Scientist: The target is a tetratricopeptide repeat protein from Hymenobacter, possibly one domain of it. Its site combines helices and loops, and the binder is an antibody Fv, numbered sequentially along each chain.

Target: MPEPMSRAEHLQWAKDRALAYVDAGDLASAGASFLSDLSKHPAIKPGTVHLLYALEALSGGLNTPDKVRAFINGTN

Starting design: VH: EVQLQQSGAEIVRSGASVKLSCAASGFTSSHWYMHWVKQRPEQGLEWIGWINLGSGNTAYAPKFQGKATMTADTSSNTAYLQLSRLTSEDTAVYFCNGFIIDLEIDQIDYWGQGTTLTVSS VL: DVLMTQTPLSLPVSLGDQASISCRSSQSLELFEGISFLEWYLQKPGQSPKLLIYKASNRDSGVPDRFSGSGSGTDFTLKISRVEAEDLGVYYCFQGLLLPATFGGGTKLEIK

Computed backbone of the complex, before any changes:
Amino acid sequence: MPEPMSRAEHLQWAKDRALAYVDAGDLASAGASFLSDLSKHPAIKPGTVHLLYALEALSGGLNTPDKVRAFINGTN
Amino acid sequence: EVQLQQSGAEIVRSGASVKLSCAASGFTSSHWYMHWVKQRPEQGLEWIGWINLGSGNTAYAPKFQGKATMTADTSSNTAYLQLSRLTSEDTAVYFCNGFIIDLEIDQIDYWGQGTTLTVSS
Amino acid sequence: DVLMTQTPLSLPVSLGDQASISCRSSQSLELFEGISFLEWYLQKPGQSPKLLIYKASNRDSGVPDRFSGSGSGTDFTLKISRVEAEDLGVYYCFQGLLLPATFGGGTKLEIK
Repeated sequence: MPEPMSRAEHLQWAKDRALAYVDAGDLASAGASFLSDLSKHPAIKPGTVHLLYALEALSGGLNTPDKVRAFINGTN
Repeated sequence: EVQLQQSGAEIVRSGASVKLSCAASGFTSSHWYMHWVKQRPEQGLEWIGWINLGSGNTAYAPKFQGKATMTADTSSNTAYLQLSRLTSEDTAVYFCNGFIIDLEIDQIDYWGQGTTLTVSS
Repeated sequence: DVLMTQTPLSLPVSLGDQASISCRSSQSLELFEGISFLEWYLQKPGQSPKLLIYKASNRDSGVPDRFSGSGSGTDFTLKISRVEAEDLGVYYCFQGLLLPATFGGGTKLEIK
């Protein structure tokens, strides 16, 4: 694979890394991993997903593994 | 294209409750949020709260805690706003504002047509 | 609560004029990588608001390029380079970063 991934490949890679943290019970690292990886591909528009993640966190929407998993998997 | 269809105008007596709806069509599986916004006659816009249509998670402005209850039906992609113990201060147009995140397009923002609520004594 | 202060409250113009509307927030609206989460809406009489600008400077799809947003942090400006009749109405700034979300008080753009 050439050094730059496609948008779809990068997004899945970011999800897989974050979900590994969820599986390990480390929800804080899952969020940090996901948001950081999303900002590192030119075809991905960051910022708005970062805002929504913060708002969900403040509102109790990310306080279980299933909720974090759902957020990660629902991001496209 | 996403469209938001709000329920029809309501005339309701003081002290009663009302449930307004906002049905979304044409969206994908991205994150999908609904804001509710109040506008009293000839006045500005007031944020009531938002609801995540998928999870049911909510946040409310403090002024609307205990006044407003937002719910969602994920199977029909419909958000609801219930207003309780109605007074003349609740007479207003109520808007839903749908907000979808797409990492390629960024954000997509849609408004319903508004529902006029009149509270009679 | 974040206070959003718009000036002026009323902006009389002639068609073809440049218009400038200010929005100041009581707290910074910056999050992640210097992005300011400030939106501008236009509400024409009898209509729902419509998004013009998001993230302080990004035009929504279909918004004419005579509209521009600028500013960061707490100070934001919406400019219309040449006002047309379809631009008349009330402009609101909005922030959804800091709960509760808040609108500015509105600026009415109207003919002199």

Colleague: The structures and binding outcomes here are all predictions, with no affinity measurements behind them. When we name a residue without a chain, it belongs to the target.

Scientist: Heavy-chain Leu103 sits among Leu38, Ile44, Val49, Thr75 and Asn76, while light-chain Lys55 hydrogen-bonds to Pro46 and Thr48. Does heavy-chain Leu103Phe with light-chain Lys55Val strengthen binding?

Colleague: No, predicted binding gets weaker, so the start remains the working design. The pose shifts, the phenylalanine loses leucine's backbone hydrogen bonds to Lys45 and Asn76, and the valine makes neither of lysine's bonds. Either loss could be responsible.

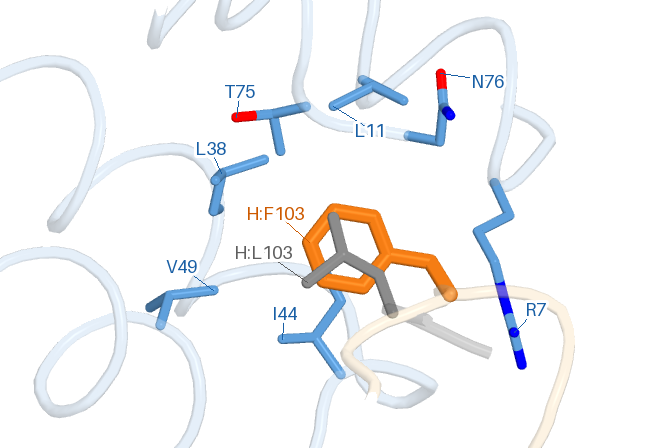
Heavy-chain Leu103Phe near Leu38, Ile44 and Val49, with the old side chain gray, the new one orange and target residues blue. In every panel, a dashed line is a polar contact in that particular model; the description keeps to bonds found in a majority of the models.

Scientist: Heavy-chain Ile101 rests against Thr48 and Leu52, and light-chain Phe32 against His50. How do heavy-chain Ile101Leu and light-chain Phe32Tyr look for binding?

Colleague: Promising: predicted binding improves, and both enter the working design. The leucine adds Val49, while the tyrosine adds Pro46 and a hydrogen bond to Ser39. Each keeps its old contacts, so the different branching, the added hydroxyl or both may help.

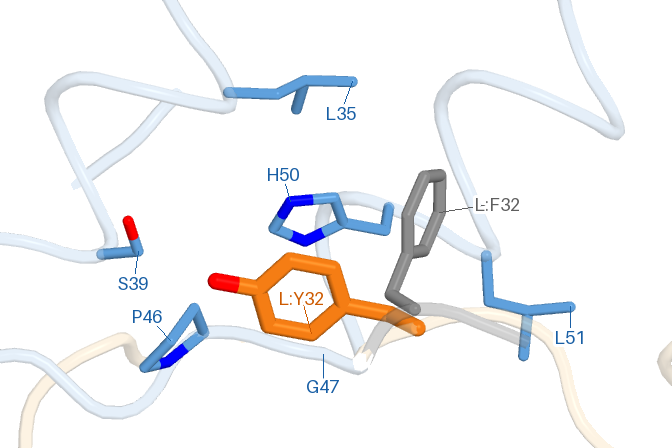
Light-chain Phe32Tyr with target Ser39, Pro46 and His50.

Scientist: Heavy-chain Gln107 grazes Thr48, and light-chain Glu33 has no lasting contact. Is binding gained or reduced with heavy-chain Gln107Arg and light-chain Glu33Lys?

Colleague: Reduced, in the prediction. Neither new residue engages the target, and heavy-chain Asn57 loses a hydrogen bond to Ser59. Both replacements add positive charge, but the contacts offer no clear explanation.

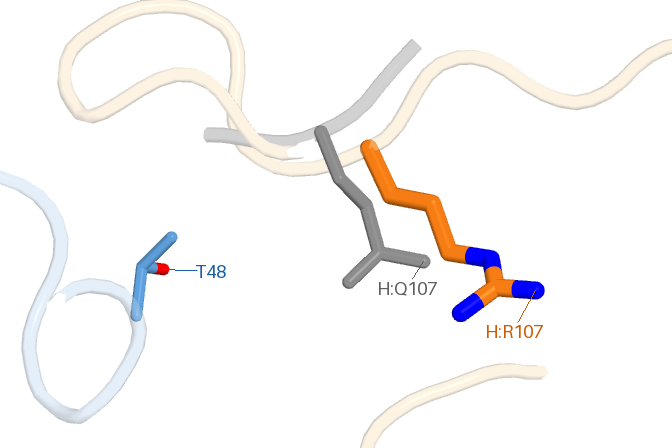
Heavy-chain Gln107Arg with target Thr48.

Scientist: Heavy-chain Phe99 touches Thr48 and Leu52, and light-chain Phe37 covers Gly47, Thr48 and Leu51. What consequence do heavy-chain Phe99Gly and light-chain Phe37Tyr have?

Colleague: Modelled binding becomes weaker. The tyrosine hydrogen-bonds to the Gly47 backbone but leaves Thr48, and the glycine makes no steady contact. Removing a large nonpolar side chain may leave a gap that one new bond cannot repay.

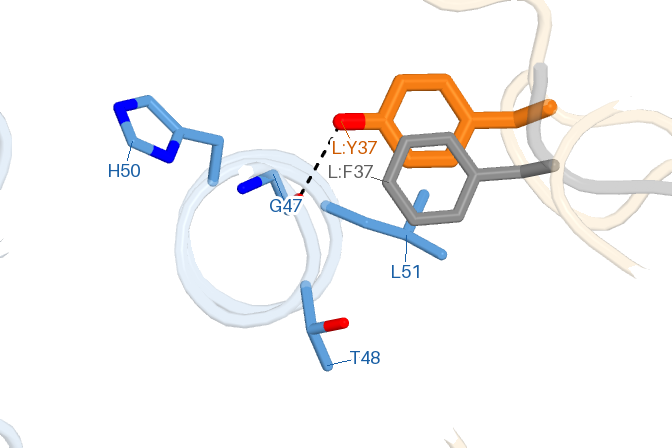
Light-chain Phe37Tyr with target Gly47, Thr48 and Leu51.

Scientist: Heavy-chain Ser29 has no stable contact, while heavy-chain Thr58 and Ile105 just brush target Ser59 and Lys45, respectively. Tighter or looser binding after heavy-chain Ser29Phe, Thr58Lys and Ile105Leu?

Colleague: Neither, really, as computed, so the working design stays. The lysine still only brushes Ser59, and the other two form no lasting contact. These positions probably tolerate the replacements because they are peripheral.

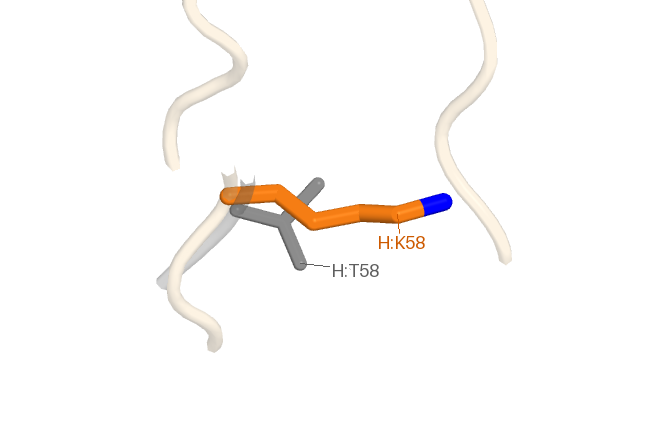
Heavy-chain Thr58Lys, with no target residue near enough to draw.

Scientist: Light-chain Tyr32 bonds to Ser39 and touches Pro46 and His50, while light-chain Phe37 covers Gly47, Thr48 and Leu51. Do light-chain Tyr32Ser and Phe37Arg strengthen binding?

Colleague: No, predicted binding gets much weaker. The serine keeps only His50 and the arginine only Leu51. This patch seems to suit broad aromatic rings, which neither a short polar group nor a flexible charged one imitates.

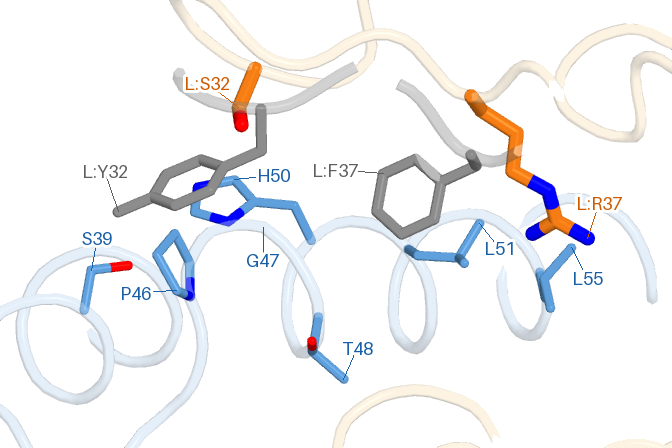
Light-chain Tyr32Ser and Phe37Arg with target Ser39, Pro46, His50 and Leu51.

Scientist: Heavy-chain Asp106 lies against Lys45 and hydrogen-bonds to Thr48, which heavy-chain Gln107 grazes. How do heavy-chain Asp106Ser and Gln107Phe look?

Colleague: Poor; computed binding deteriorates. The serine keeps Lys45 but loses the Thr48 bond, and the phenylalanine finds no steady partner. Losing that bond and a negative charge near Lys45 is a plausible cause.

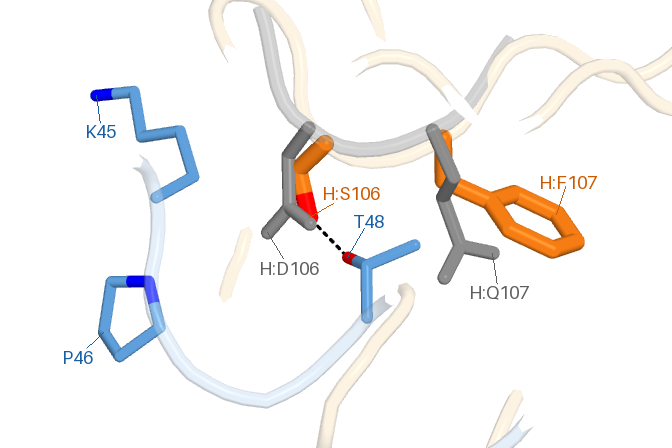
Heavy-chain Asp106Ser and Gln107Phe with target Lys45, Pro46 and Thr48.

Scientist: Heavy-chain Ser30 skims Gly74 and Asn76, and heavy-chain Leu103 occupies the pocket lined by Leu38, Ile44 and Val49. Is binding gained or reduced with heavy-chain Ser30Leu and Leu103Lys?

Colleague: Greatly reduced, by prediction. The new leucine still only skims the surface. The lysine contacts Arg7 and Asn76 but abandons the nonpolar lining, probably because burying a charge there is costly.

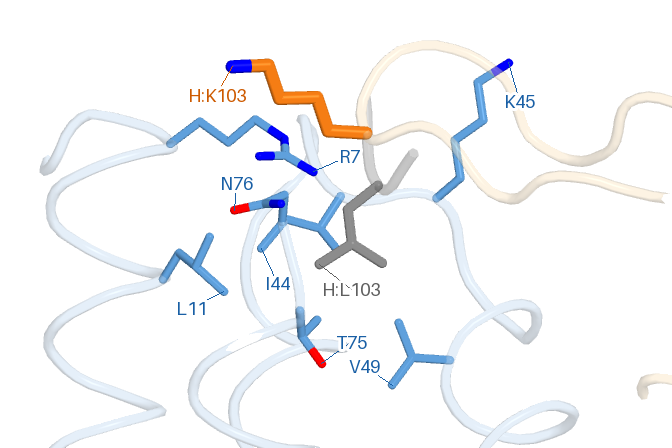
Heavy-chain Leu103Lys with target Arg7, Ile44, Val49 and Asn76.

Scientist: Another variant changes the same two residues plus light-chain Gly96, which hardly reaches Leu51 and Leu55. What consequence do heavy-chain Ser30Arg and Leu103Phe have with light-chain Gly96Ser?

Colleague: Predicted binding becomes far weaker. The arginine meets Gly74 and the serine grazes Leu55. The phenylalanine gains Thr48 and Leu52 but loses Leu38 and the backbone bond to Asn76. The pocket may need shape as well as hydrophobicity, though three replacements share this result.

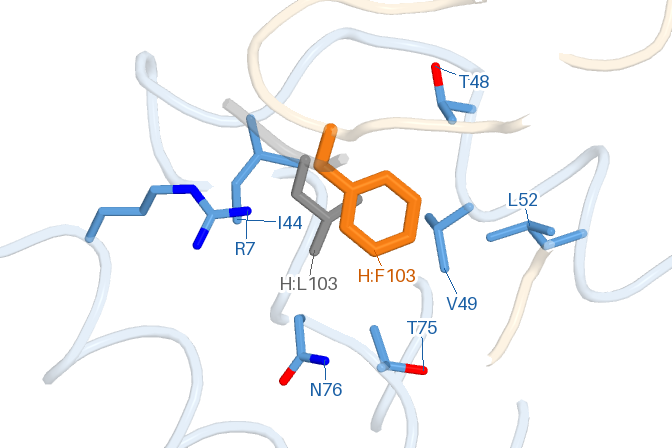
Heavy-chain Leu103Phe with target Ile44, Thr48, Val49 and Leu52.

Scientist: Heavy-chain Phe99 touches Thr48 and Leu52, heavy-chain Ile105 brushes Lys45, and heavy-chain Ser29 has no regular partner. Tighter or looser after heavy-chain Ser29Phe, Phe99Leu and Ile105Leu?

Colleague: Tighter, in the model, and all three join the working design. They make little contact themselves, but heavy-chain Leu103 gains Leu11 and heavy-chain Asp106 bonds to the Thr48 backbone. Leucine at heavy-chain 99 may let the loop settle while keeping bulk that glycine lacks. The earlier neutral variant sharing the other two replacements points that way, without strictly isolating it.

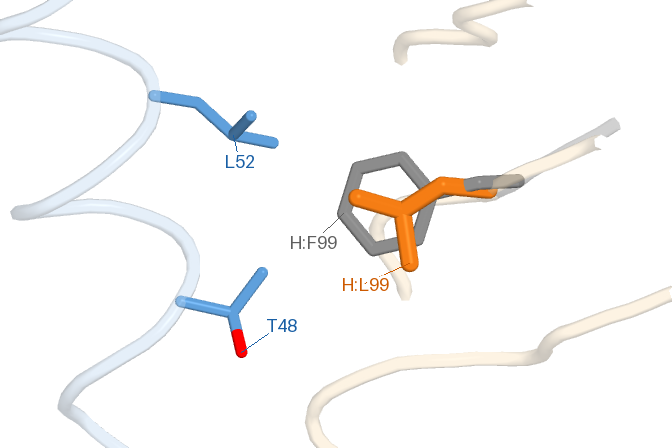
Heavy-chain Phe99Leu with target Thr48 and Leu52.

Scientist: Heavy-chain Ser30 now hydrogen-bonds to the Asn76 backbone, and heavy-chain Leu103 reaches Leu11 from its pocket. Do heavy-chain Ser30Asn and Leu103Tyr strengthen binding?

Colleague: No, binding is expected to get much weaker. The asparagine lets go of Asn76, and the tyrosine reaches Arg7 but loses Leu38, Val49 and Thr75. A poorly fitting ring and lost bonds to Asn76 could both contribute.

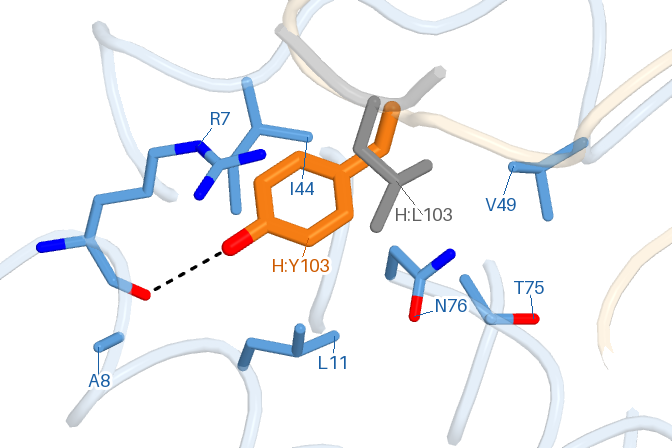
Heavy-chain Leu103Tyr with target Arg7, Leu11, Ile44 and Asn76.

Scientist: Heavy-chain Tyr33 touches Leu52 and bonds to Glu56, heavy-chain Leu103 fills the pocket, and light-chain Leu99 meets Leu55. How do heavy-chain Tyr33Phe and Leu103Gly look with light-chain Leu99Ala?

Colleague: Very poor; predicted binding deteriorates sharply. The antibody cannot be placed reliably, so its new contacts are unknown. Removing a hydroxyl and cutting back two leucines presumably takes away too much support.

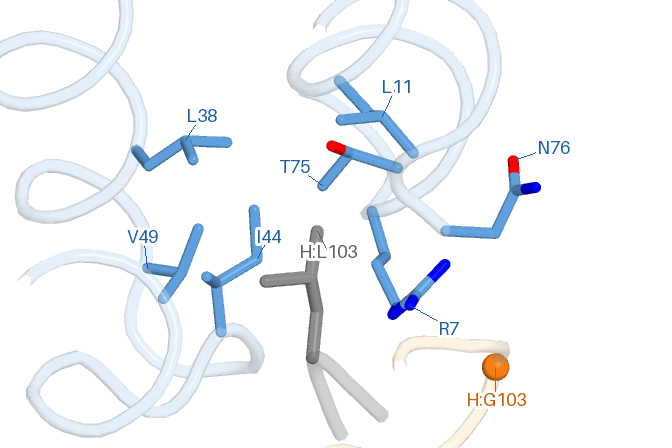
Heavy-chain Leu103Gly laid onto the working design's pose, with target Leu11, Leu38, Ile44 and Val49.

Scientist: Heavy-chain Ser30 bonds to Asn76, which heavy-chain Asp102 only grazes. Is binding gained or reduced with heavy-chain Ser30Arg and Asp102Ile?

Colleague: Heavily reduced, as modelled. The arginine holds no steady contact, and the isoleucine still only grazes Asn76. Losing serine's bond may matter, as may an altered loop shape, but the contacts hardly explain so large a drop.

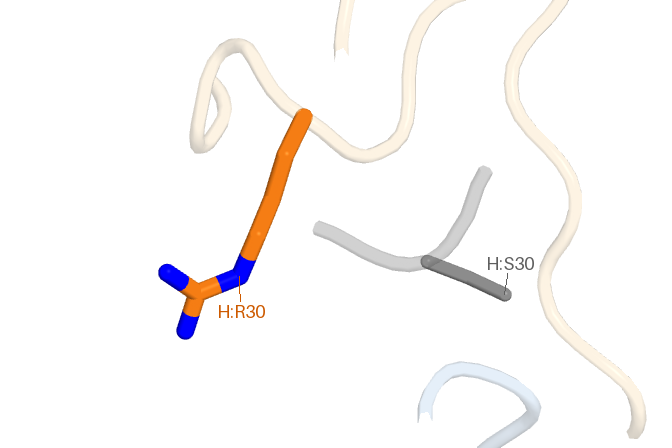
Heavy-chain Ser30Arg, with the old binder laid onto the new pose and no target residue close enough to draw.

Scientist: Besides heavy-chain Ser30 on Asn76, heavy-chain Glu104 skims Arg7, Ala43 and Lys45, and light-chain Leu97 rests on Leu51. What consequence do heavy-chain Ser30Thr and Glu104Leu have with light-chain Leu97Phe?

Colleague: Computed binding becomes much weaker. The new leucine meets Arg7, but the threonine loses Asn76 and the phenylalanine loses Leu51. The pose shifts, and heavy-chain His31 loses its bonds to Phe71 and Thr75. Added bulk or lost charge may unseat the antibody.

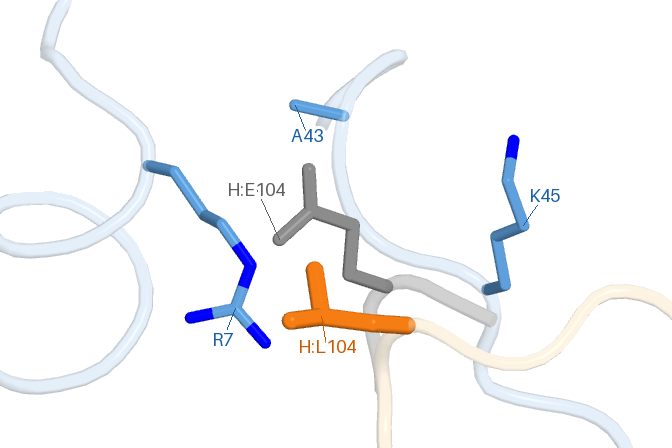
Heavy-chain Glu104Leu with target Arg7, Ala43 and Lys45.

Scientist: Heavy-chain Asp106 and Gln107 both now hydrogen-bond to target Thr48, and the aspartate also touches Lys45. Tighter or looser after heavy-chain Asp106Tyr and Gln107Thr?

Colleague: Far looser, by prediction. The tyrosine merely brushes Lys45, and the threonine disengages. Light-chain Lys55 regains a bond to Thr48, apparently too little to replace the polar network lost there.

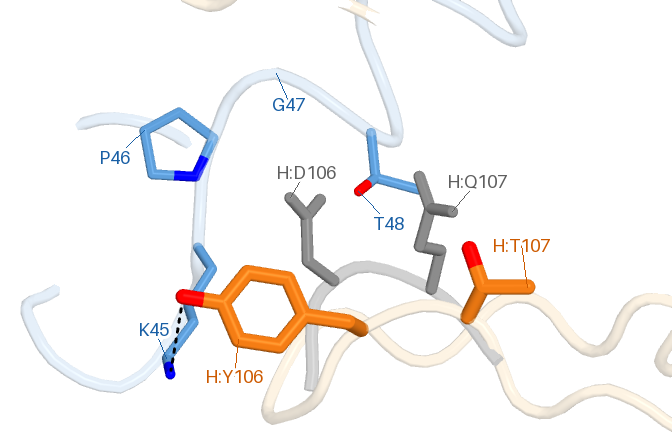
Heavy-chain Asp106Tyr and Gln107Thr with target Lys45, Pro46, Gly47 and Thr48.

Scientist: Heavy-chain Trp32 has no persistent target contact, while heavy-chain Gln107 touches and bonds to Thr48. Do heavy-chain Trp32Phe and Gln107Arg strengthen binding?

Colleague: Yes, they strengthen predicted binding, and both enter the working design. The arginine lies against Thr48 without the bond, heavy-chain Asp106 adds packing there, and the phenylalanine stays off the target. The same arginine appears in an earlier, unfavorable variant, so its surroundings or the smaller ring may matter. The contacts don't settle which.

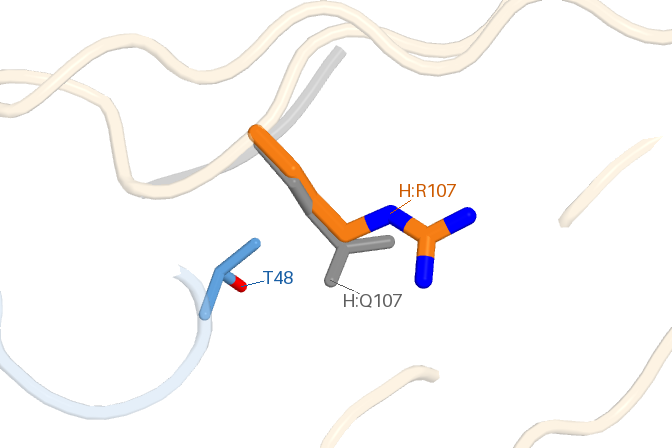
Heavy-chain Gln107Arg with target Thr48.

Scientist: Heavy-chain Asn57 hydrogen-bonds to Glu56, and heavy-chain Leu103 sits among Leu11, Leu38, Ile44 and Val49. How do heavy-chain Asn57Lys and Leu103Tyr look?

Colleague: Very poor; modelled binding deteriorates greatly, and no dependable pose emerges. Lysine could in principle pair with Glu56, but it is longer than asparagine, and the tyrosine may again fit the pocket badly.

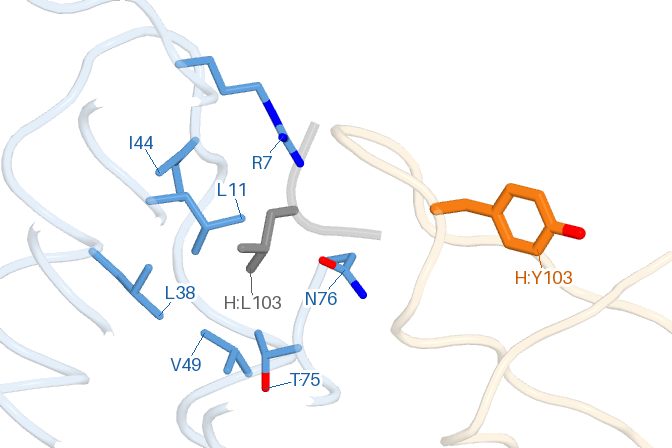
Heavy-chain Leu103Tyr laid onto the working design's pose, with target Leu11, Leu38, Ile44 and Val49.

Scientist: Which design comes out best overall?

Colleague: The one carrying heavy-chain Ser29Phe, Trp32Phe, Phe99Leu, Ile101Leu, Ile105Leu and Gln107Arg, plus light-chain Phe32Tyr. It is predicted to bind far better than the start, with a confidently modelled interface.

Its sequence: VH: EVQLQQSGAEIVRSGASVKLSCAASGFTFSHFYMHWVKQRPEQGLEWIGWINLGSGNTAYAPKFQGKATMTADTSSNTAYLQLSRLTSEDTAVYFCNGLILDLELDRIDYWGQGTTLTVSS VL: DVLMTQTPLSLPVSLGDQASISCRSSQSLELYEGISFLEWYLQKPGQSPKLLIYKASNRDSGVPDRFSGSGSGTDFTLKISRVEAEDLGVYYCFQGLLLPATFGGGTKLEIK

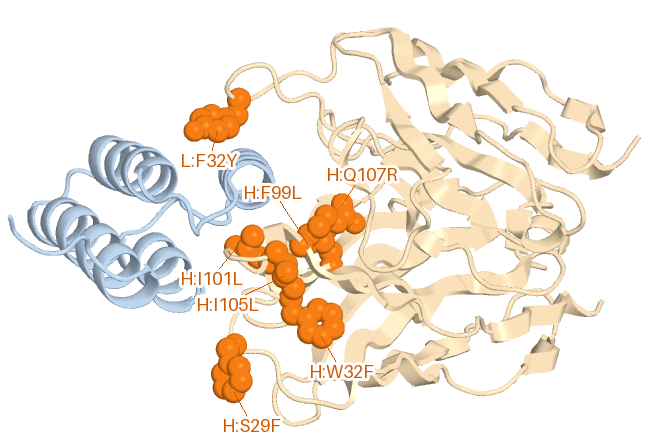
The whole final complex, with the target pale blue, the binder pale orange and side chains that differ from the start as orange spheres.

Scientist: What does this target want from a binder?

Colleague: The predictions favor leucine at heavy-chain 103, with its side chain among Leu11, Leu38, Ile44 and Val49 and its backbone bonded to Lys45 and Asn76. Every variant replacing it fares worse, although none changes it alone. Heavy-chain Leu101 extends the nonpolar contact to Leu52. Aromatic rings suit light-chain 32 and 37, with tyrosine reaching Ser39 and phenylalanine covering Gly47 and Leu51, while light-chain Leu97 and Leu99 meet target Leu51 and Leu55.

Around that core, they favor well-placed hydrogen bonds: heavy-chain Asp106 to Thr48, heavy-chain Ser30 to Asn76, heavy-chain His31 to Phe71 and Thr75, and heavy-chain Tyr33, Asn52 and Asn57 to target Glu56.

They argue against a ring, a charge or glycine at heavy-chain 103, stripping the side chain from heavy-chain 99, removing both light-chain rings, and giving up heavy-chain Ser30 or Asp106. Because the replacements come in groups, these are patterns across variants, and each residue's own share remains uncertain.